# Designing a helical minibinder against a YaeQ family protein

The target is a YaeQ family protein from an unclassified Marinobacterium, and the sequence used may be a single domain of it.

Target sequence: MAQNSTIFKVFLQIADMDRHYYADHNLTLARHPSETDERMMMRLLGFVINADERLEFTRGLCVEDEPDLWKKSYSDEIELWVDVGLPGEKQIKRAASRAQQAQIIAYGSDQAFDPWWKGVKAVVTKQSNVQLLRVNPEQSEALADLAQRGTQLSVNIQDGQLWFSSESGEVTIELEKIFPAQ

The site is a surface of strands and adjoining loops. One side includes target residues Q13, M17, D18, H20 and Y22, and the other includes N156, Q158, D159, W163 and E170. The binder has 63 residues and approaches with two helices.

Starting binder: MRKLTIPEQLRRRREFERRFNRRAAEHLRESPDPRQRAAIRAAMARSGRNLARYERRMERLAQ

Co-folded model of the target and the binder:
């Protein structure tokens, strides 16, 4: 697809009390033609909660067999593999096999999530290195509404709550830890 | 999630930022790194501006 991703430039200011992480980032997000604003912003959320100098957005939807984000060691080992949405069993097994840690950040309606989780639960629970987080649909949809092609975005994080602020609005995200069970 | 009135939303936002600012001040006292300290101070300044904005909006709604 030489087809034209839409480019979003975000000046992102992160203050994460849970990780003691404070940094500013100038991000360029390419929204694939088949990608919604919601999915793009969920990739941004994945960046926020895992922010690190070696964390990268991948080619995502353009390349089968890649995550949405990964962090690699200097010896090219995949330390963290992040998929947003509801990946199938094959993608989950691939992530768990190739990476030291695999994270799924699920979003979407209960009607989509519930049958998906029922279908992949056995695969996920067999893996020692897979985490499943969920964002409820009202919050992921609200985060999508902050998408702007050029914007400043700040996020304050404490106790698993993320408060995003921009000129266009403010959104709270609460990360639900589905697996491992607490 | 239940629908909150605008004043309830503003009170929750204020409480989150107050708690955030207190914790940031604690982290600042514990941090030896000048760059990290500067980043924490910037985060506290942003929190303070948010608090002031919420307070003004709450005052307008009370009239």
């Amino acid at each position: 697809m030489a087809q034209n991703s839409t480019i979003f430039k975000v000046f992102l200011q992160i203050a994460d009390m849970d990780r003691h992480y404070y940094a500013d980032h100038n991000l360029t997000l390419a929204r694939h033609p088949s990608e919604t604003d919601e999915r793009m912003m969920m990739r941004l959320l994945g960046f926020v909660i895992n922010a690190d100098e070696r964390l990268e957005f991948t080619r995502g939807l353009c390349v089968e067999d890649e995550p949405d984000l990964w962090k690699k060691s200097y010896s090219d080992e995949i330390e963290l593999w992040v998929d947003v949405g509801l990946p199938g069993e094959k993608q989950i097994k691939r992530a768990a096999s190739r990476a030291q840690q695999a994270q799924i950040i699920a979003y979407g309606s209960d009607q989509a999530f519930d049958p998906w989780w029922k279908g992949v639960k056995a695969v996920v629970t067999k893996q020692s290195n897979v985490q499943l987080l969920r964002v409820n649909p009202e919050q992921s949809e609200a985060l999508a509404d902050l998408a702007q092609r050029g914007t400043q975005l700040s996020v304050n994080i404490q106790d698993g709550q993320l408060w995003f602020s921009s000129e266009s609005g403010e959104v709270t995200i609460e990360l639900e830890k589905i697996f491992p069970a607490q | 999630m239940r629908k909150l009135t605008i004043p309830e939303q503003l009170r929750r936002r204020r409480e989150f930022e107050r708690r955030f600012n207190r914790r940031a001040a604690e982290h600042l006292r514990e941090s030896p790194d000048p760059r990290q300290r500067a980043a924490i101070r910037a985060a506290m300044a942003r929190s303070g501006r948010n608090l002031a904005r919420y307070e003004r909006r709450m005052e307008r709604l009370a009239q």

All structures and binding outcomes here come from computational prediction, and none has been measured. Each variant is one binder mutation made in the reference, meaning the best design so far.

## The N-terminal loop and helix 2

Problem: Binder K3 lies in a loop and has no steady contact with the target. What does K3R do?

Solution: The mutation is predicted to be neutral, and the reference stays. R3 forms a salt bridge with target E138, but an ion pair on a probably flexible loop, away from the main site, may be worth little.

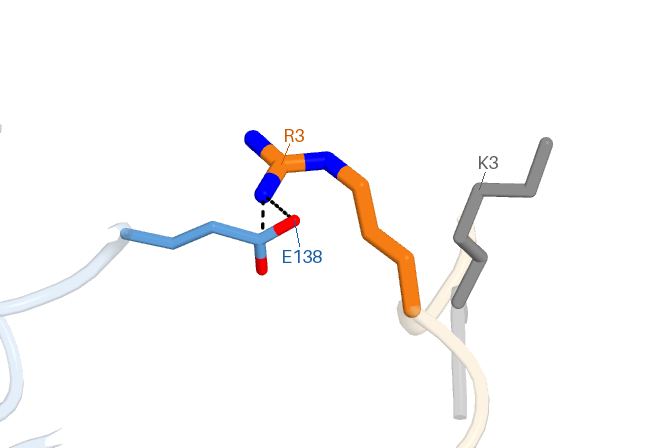
K3R near target E138, with the old binder laid onto the new pose, the old side chain in gray, the new one in orange and target residues in blue. Dashes in these pictures mark polar contacts in a single prediction; the text follows the consensus of the predictions, so the two can differ.

Problem: Binder R46, in helix 2, packs against target Q13. How does R46Y fare?

Solution: The modelled interface deteriorates. Y46 lies against target S154 and S165 instead of Q13, and binder Q36 loses its hydrogen bond to the backbone of target H20. The rigid ring may nudge the helix in a way that flexible arginine does not.

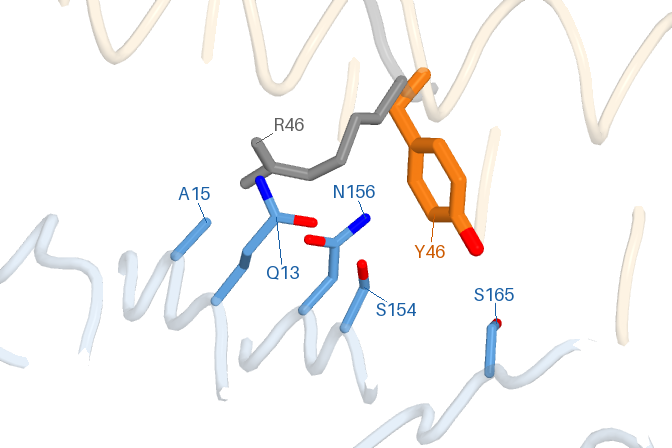
R46Y with target Q13, S154 and S165.

Problem: Binder R53, also in helix 2, forms a salt bridge with target E170. What follows from R53Q?

Solution: The variant scores about level with the reference and is not kept. Q53 only grazes E170, but binder R57 takes up a salt bridge with that glutamate. Arriving from one helical turn away, this replacement charge probably covers the loss.

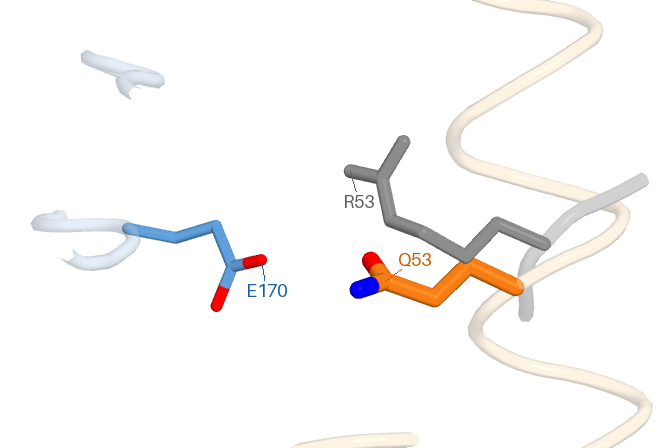
R53Q beside target E170.

## Helix 1 along the strands and loops

Problem: Binder E17, in helix 1, hydrogen-bonds to target N156. What is the effect of E17P?

Solution: It is predicted to be deleterious. P17 loses that bond and merely brushes target W163. Although binder N50 gains packing on W163, binder R13, F20 and R23 lose contacts with target E170, A15 and M17, respectively. Proline lacks the amide hydrogen that a helix needs, so these scattered losses suggest a distorted helix.

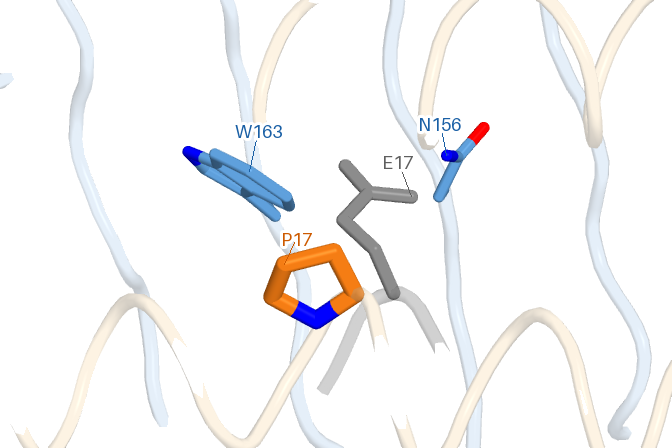
E17P with target N156 and W163.

Problem: Binder R13, in helix 1, rests on target W163 and forms a salt bridge with target E170. How does R13N compare?

Solution: This variant scores below the reference. N13 still contacts W163, but the salt bridge is gone. Binder R12 gains a bridge to target E174 and binder Y54 meets W163, without making up the difference. Asparagine is probably too short to lie on the ring and also reach a polar partner beyond it.

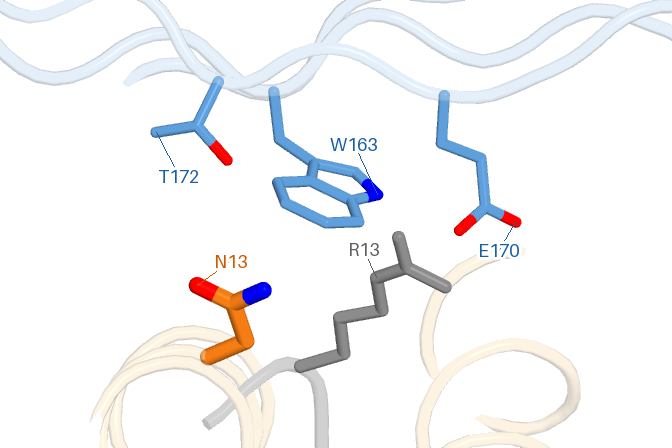
R13N with target W163, E170 and T172.

Problem: Binder R23, in helix 1, packs against target M17 and forms salt bridges with target D18 and D159. What happens with R23I?

Solution: The modelled interface deteriorates. I23 keeps the M17 contact but cannot pair with either aspartate. Arginine likely suits this spot because its hydrocarbon stem serves the methionine while its charged tip serves two acidic loops.

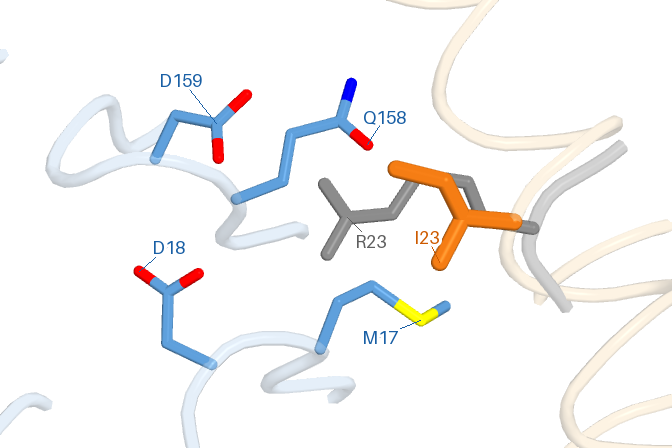
R23I with target M17, D18 and D159.

Problem: Binder F16, in helix 1, lies against target N156, Q158 and W163, and its backbone hydrogen-bonds to Q158. What does F16I do?

Solution: The variant scores far below the reference. I16 retains only the W163 contact, and binder F20 also loses its packing on Q158. A side chain that branches close to the backbone may keep the helix from settling against that glutamine.

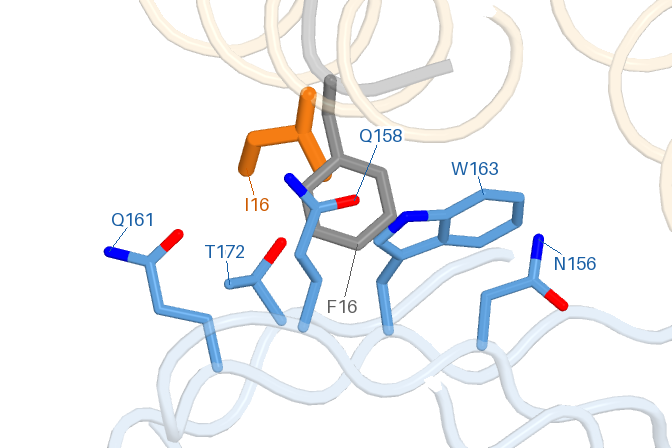
F16I with target N156, Q158 and W163.

Problem: The reference has binder R23 touching target M17, D18 and D159. How does R23H fare?

Solution: It is predicted to be deleterious. H23 makes a hydrogen bond to target Q158 but gives up the methionine and both salt bridges. Histidine is shorter and mostly uncharged, so this result, like that of isoleucine, points to a need for a long, positive side chain.

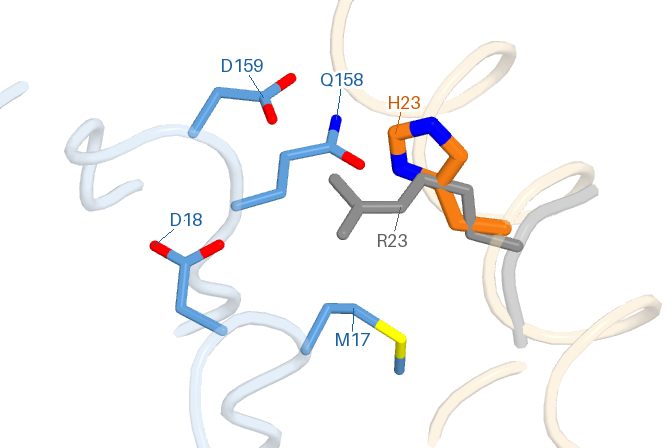
R23H with target M17, D18, Q158 and D159.

Problem: Binder F16 contacts target N156, Q158 and W163. What comes of F16N?

Solution: The modelled interface deteriorates, though less severely than with isoleucine. N16 touches only W163, and the backbone hydrogen bond to Q158 is again missing. Since a polar and a nonpolar replacement share this loss, the link to Q158 may matter more than hydrophobicity.

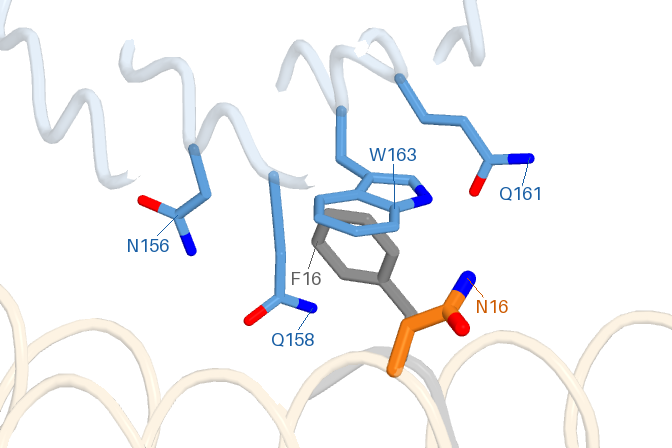
F16N with target N156, Q158 and W163.

Problem: Binder R13 spans target W163 and E170. What is the outcome of R13L?

Solution: The variant scores below the reference. L13 packs on W163 but has no charge to offer E170. Binder Y54 shifts its contact from E170 to W163, and binder Q36 loses its bond to the backbone of target H20. As with asparagine, touching the tryptophan appears insufficient without a far-reaching polar tip.

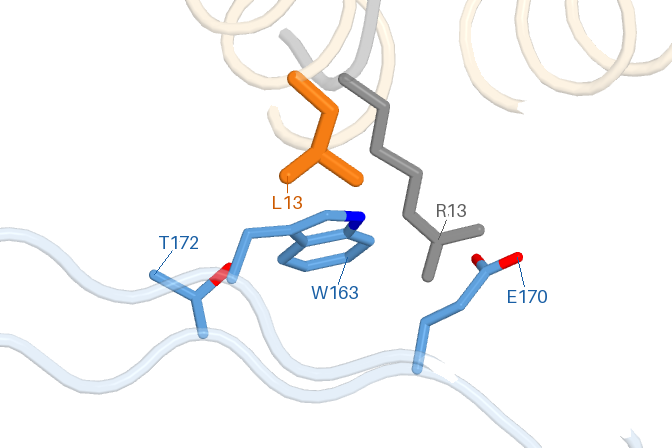
R13L with target W163, E170 and T172.

Problem: Binder F20, in helix 1, sits against target A15, M17, N156 and Q158, with a backbone hydrogen bond to Q158. How does F20K compare?

Solution: It is predicted to be strongly deleterious. The binder can no longer be placed with confidence, so no new contacts can be described. The phenyl ring probably anchors the complex by covering a patch that joins the two sides of the site, where a lysine charge would be costly to bury.

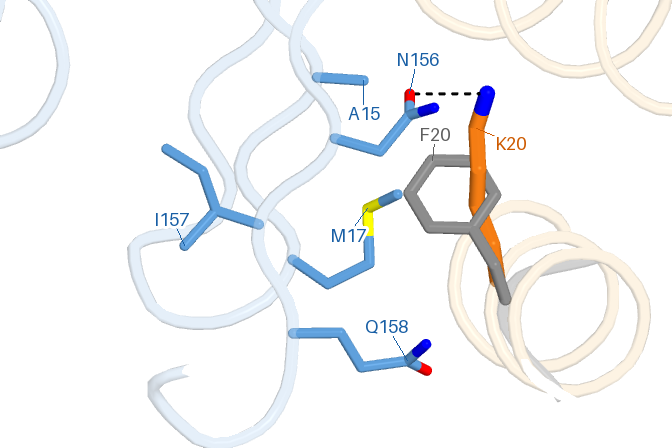
F20K with target A15, M17, N156 and Q158.

## The two helices across the site

Problem: Binder R49, in helix 2, makes no steady contact with the target. What does R49P do?

Solution: The modelled interface improves, and this variant becomes the reference. P49 has no steady target contact either, but its neighbours change. Binder N50 now hydrogen-bonds to target S154 and packs against target S165, while binder R53 bonds to the backbone of target S166. Binder Y54 loses its hydrogen bond to target E170. Proline may bend helix 2 so that the following residues meet the target more closely.

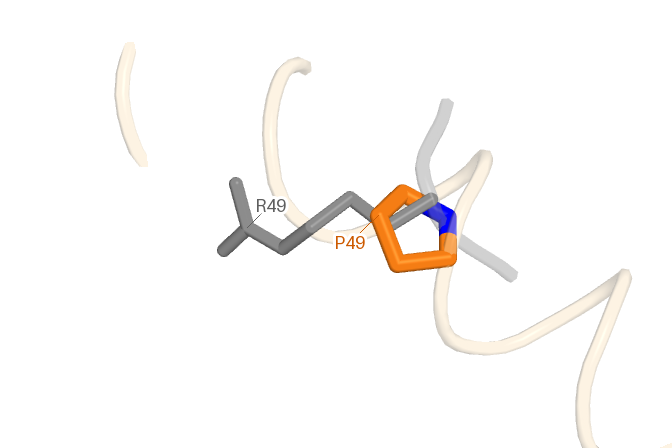
R49P, with no target residue close enough to be drawn.

Problem: In the reference carrying P49, binder F16 touches target N156, Q158, Q161 and W163 and keeps its backbone bond to Q158. What follows from F16Y?

Solution: The mutation is predicted to be neutral and is not adopted. Y16 preserves the backbone bond and most of the packing, and adds hydrogen bonds to the target backbone at N156, Q158 and Q161. Binder R23 loses a bond to the backbone of target M17. The new bonds may do little more than repay the cost of taking a hydroxyl out of water.

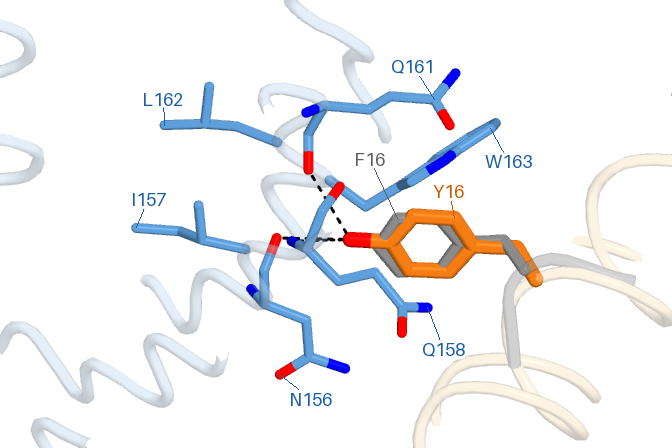
F16Y with target N156, Q158, Q161 and W163.

Problem: Binder H27, in helix 1, packs against target M17 and H20 and hydrogen-bonds to target H20 and Y22. How does H27D fare?

Solution: The variant scores above the reference and replaces it, so P49 and D27 both carry forward. D27 hydrogen-bonds to H20 and Y22 and packs against both. Its contact with M17 goes, as do binder R23's bond to the M17 backbone and binder Q36's packing on Y22. A carboxylate is a strong acceptor and probably suits these two donors better than histidine does.

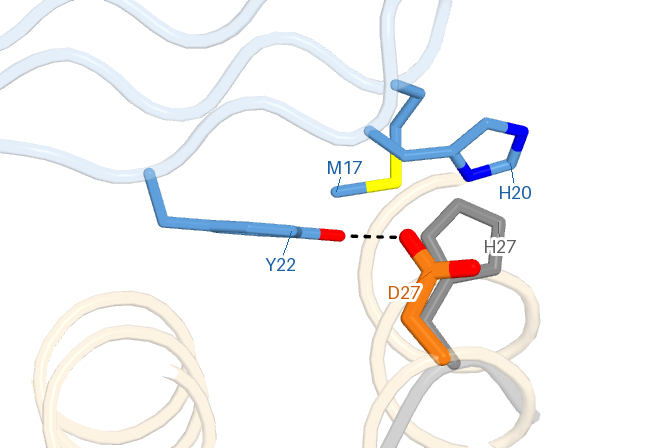
H27D with target M17, H20 and Y22.

Problem: With P49 and D27 in place, binder F16 still contacts target N156, Q158, Q161 and W163. What is the effect of F16S?

Solution: It is predicted to be beneficial, and S16 joins the reference. Serine gives up the ring's packing but keeps the backbone bond to Q158 and adds a second hydrogen bond to it. Binder E17 and N50 now pack on W163, and binder R13 trades a bond with target S165 for one with target T172.

Phenylalanine, tyrosine and serine all hold the link to Q158, whereas isoleucine and asparagine lose it, suggesting that this link matters more than size. The comparison is imperfect, because those last two were tested in the starting binder.

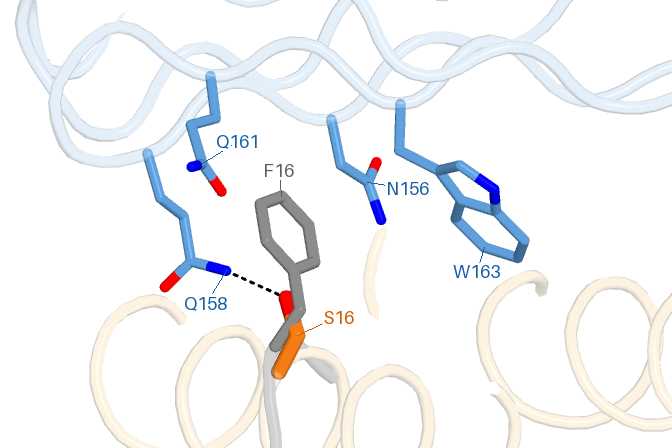
F16S with target N156, Q158, Q161 and W163.

Problem: Binder R53 now hydrogen-bonds to target S165 and the S166 backbone, packs on target S166 and E167, and forms a salt bridge with target E170. What happens with R53W?

Solution: The modelled interface deteriorates sharply, and the reference stands. W53 lies against target G169 and E170 without any of arginine's polar bonds. Elsewhere, binder E17, Q36 and A43 lose contacts with target N156, H20 and Y22, respectively, while binder R23 and R46 each gain one. Glutamine was tolerated here in the starting binder, so lost charge may not be the whole cause. The bulky ring probably shifts the pose, and R53 also has more contacts to lose by now.

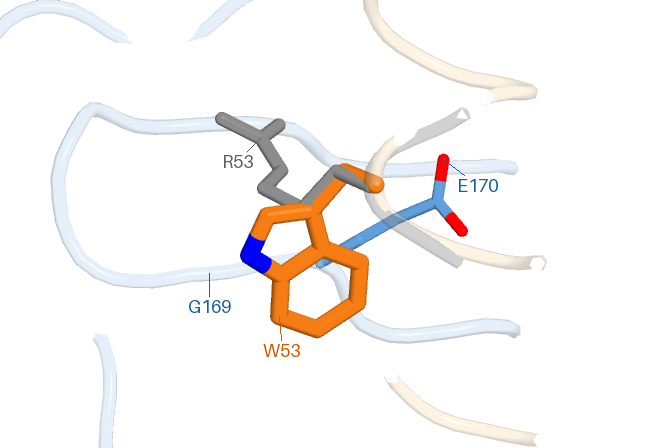
R53W with target G169 and E170, the old binder laid onto the new pose.

## What this target wants from a binder

The best design combines R49P, H27D and F16S. It scores far above the starting binder, and its predicted interface is confident.

Final binder: MRKLTIPEQLRRRRESERRFNRRAAEDLRESPDPRQRAAIRAAMARSGPNLARYERRMERLAQ

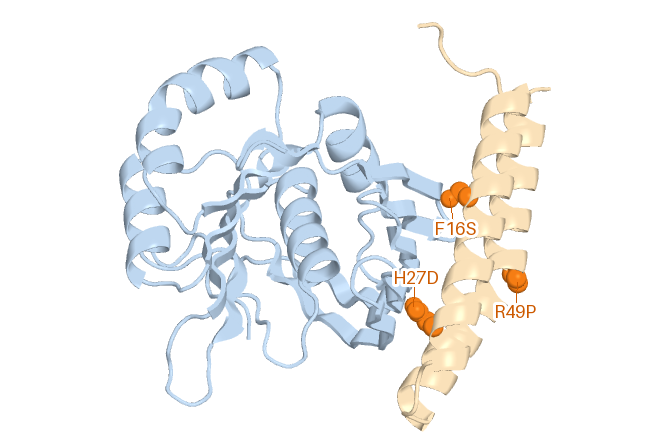
The final complex, with the target in pale blue, the binder in pale orange and the side chains that differ from the start as orange spheres.

On helix 1, the predictions favor phenylalanine at binder position 20, covering target A15, M17, N156 and Q158. They favor arginine at 23 for target M17, D18 and D159, and at 13 to lie on target W163 while reaching a polar partner. Position 16 does best with a small serine that bonds to target Q158, and position 27 with an aspartate facing target H20 and Y22.

On helix 2, they favor proline at 49, apparently because it helps binder N50 and R53 meet target S154, S165 and S166. Target E170 is well served by nearby positive charge, which binder R53 and R57 supply.

The predictions argue against lysine at binder position 20, isoleucine or asparagine at 16, shorter uncharged residues at 13 and 23, bulky aromatics at 46 and 53, and proline at 17, within the closely engaged stretch of helix 1.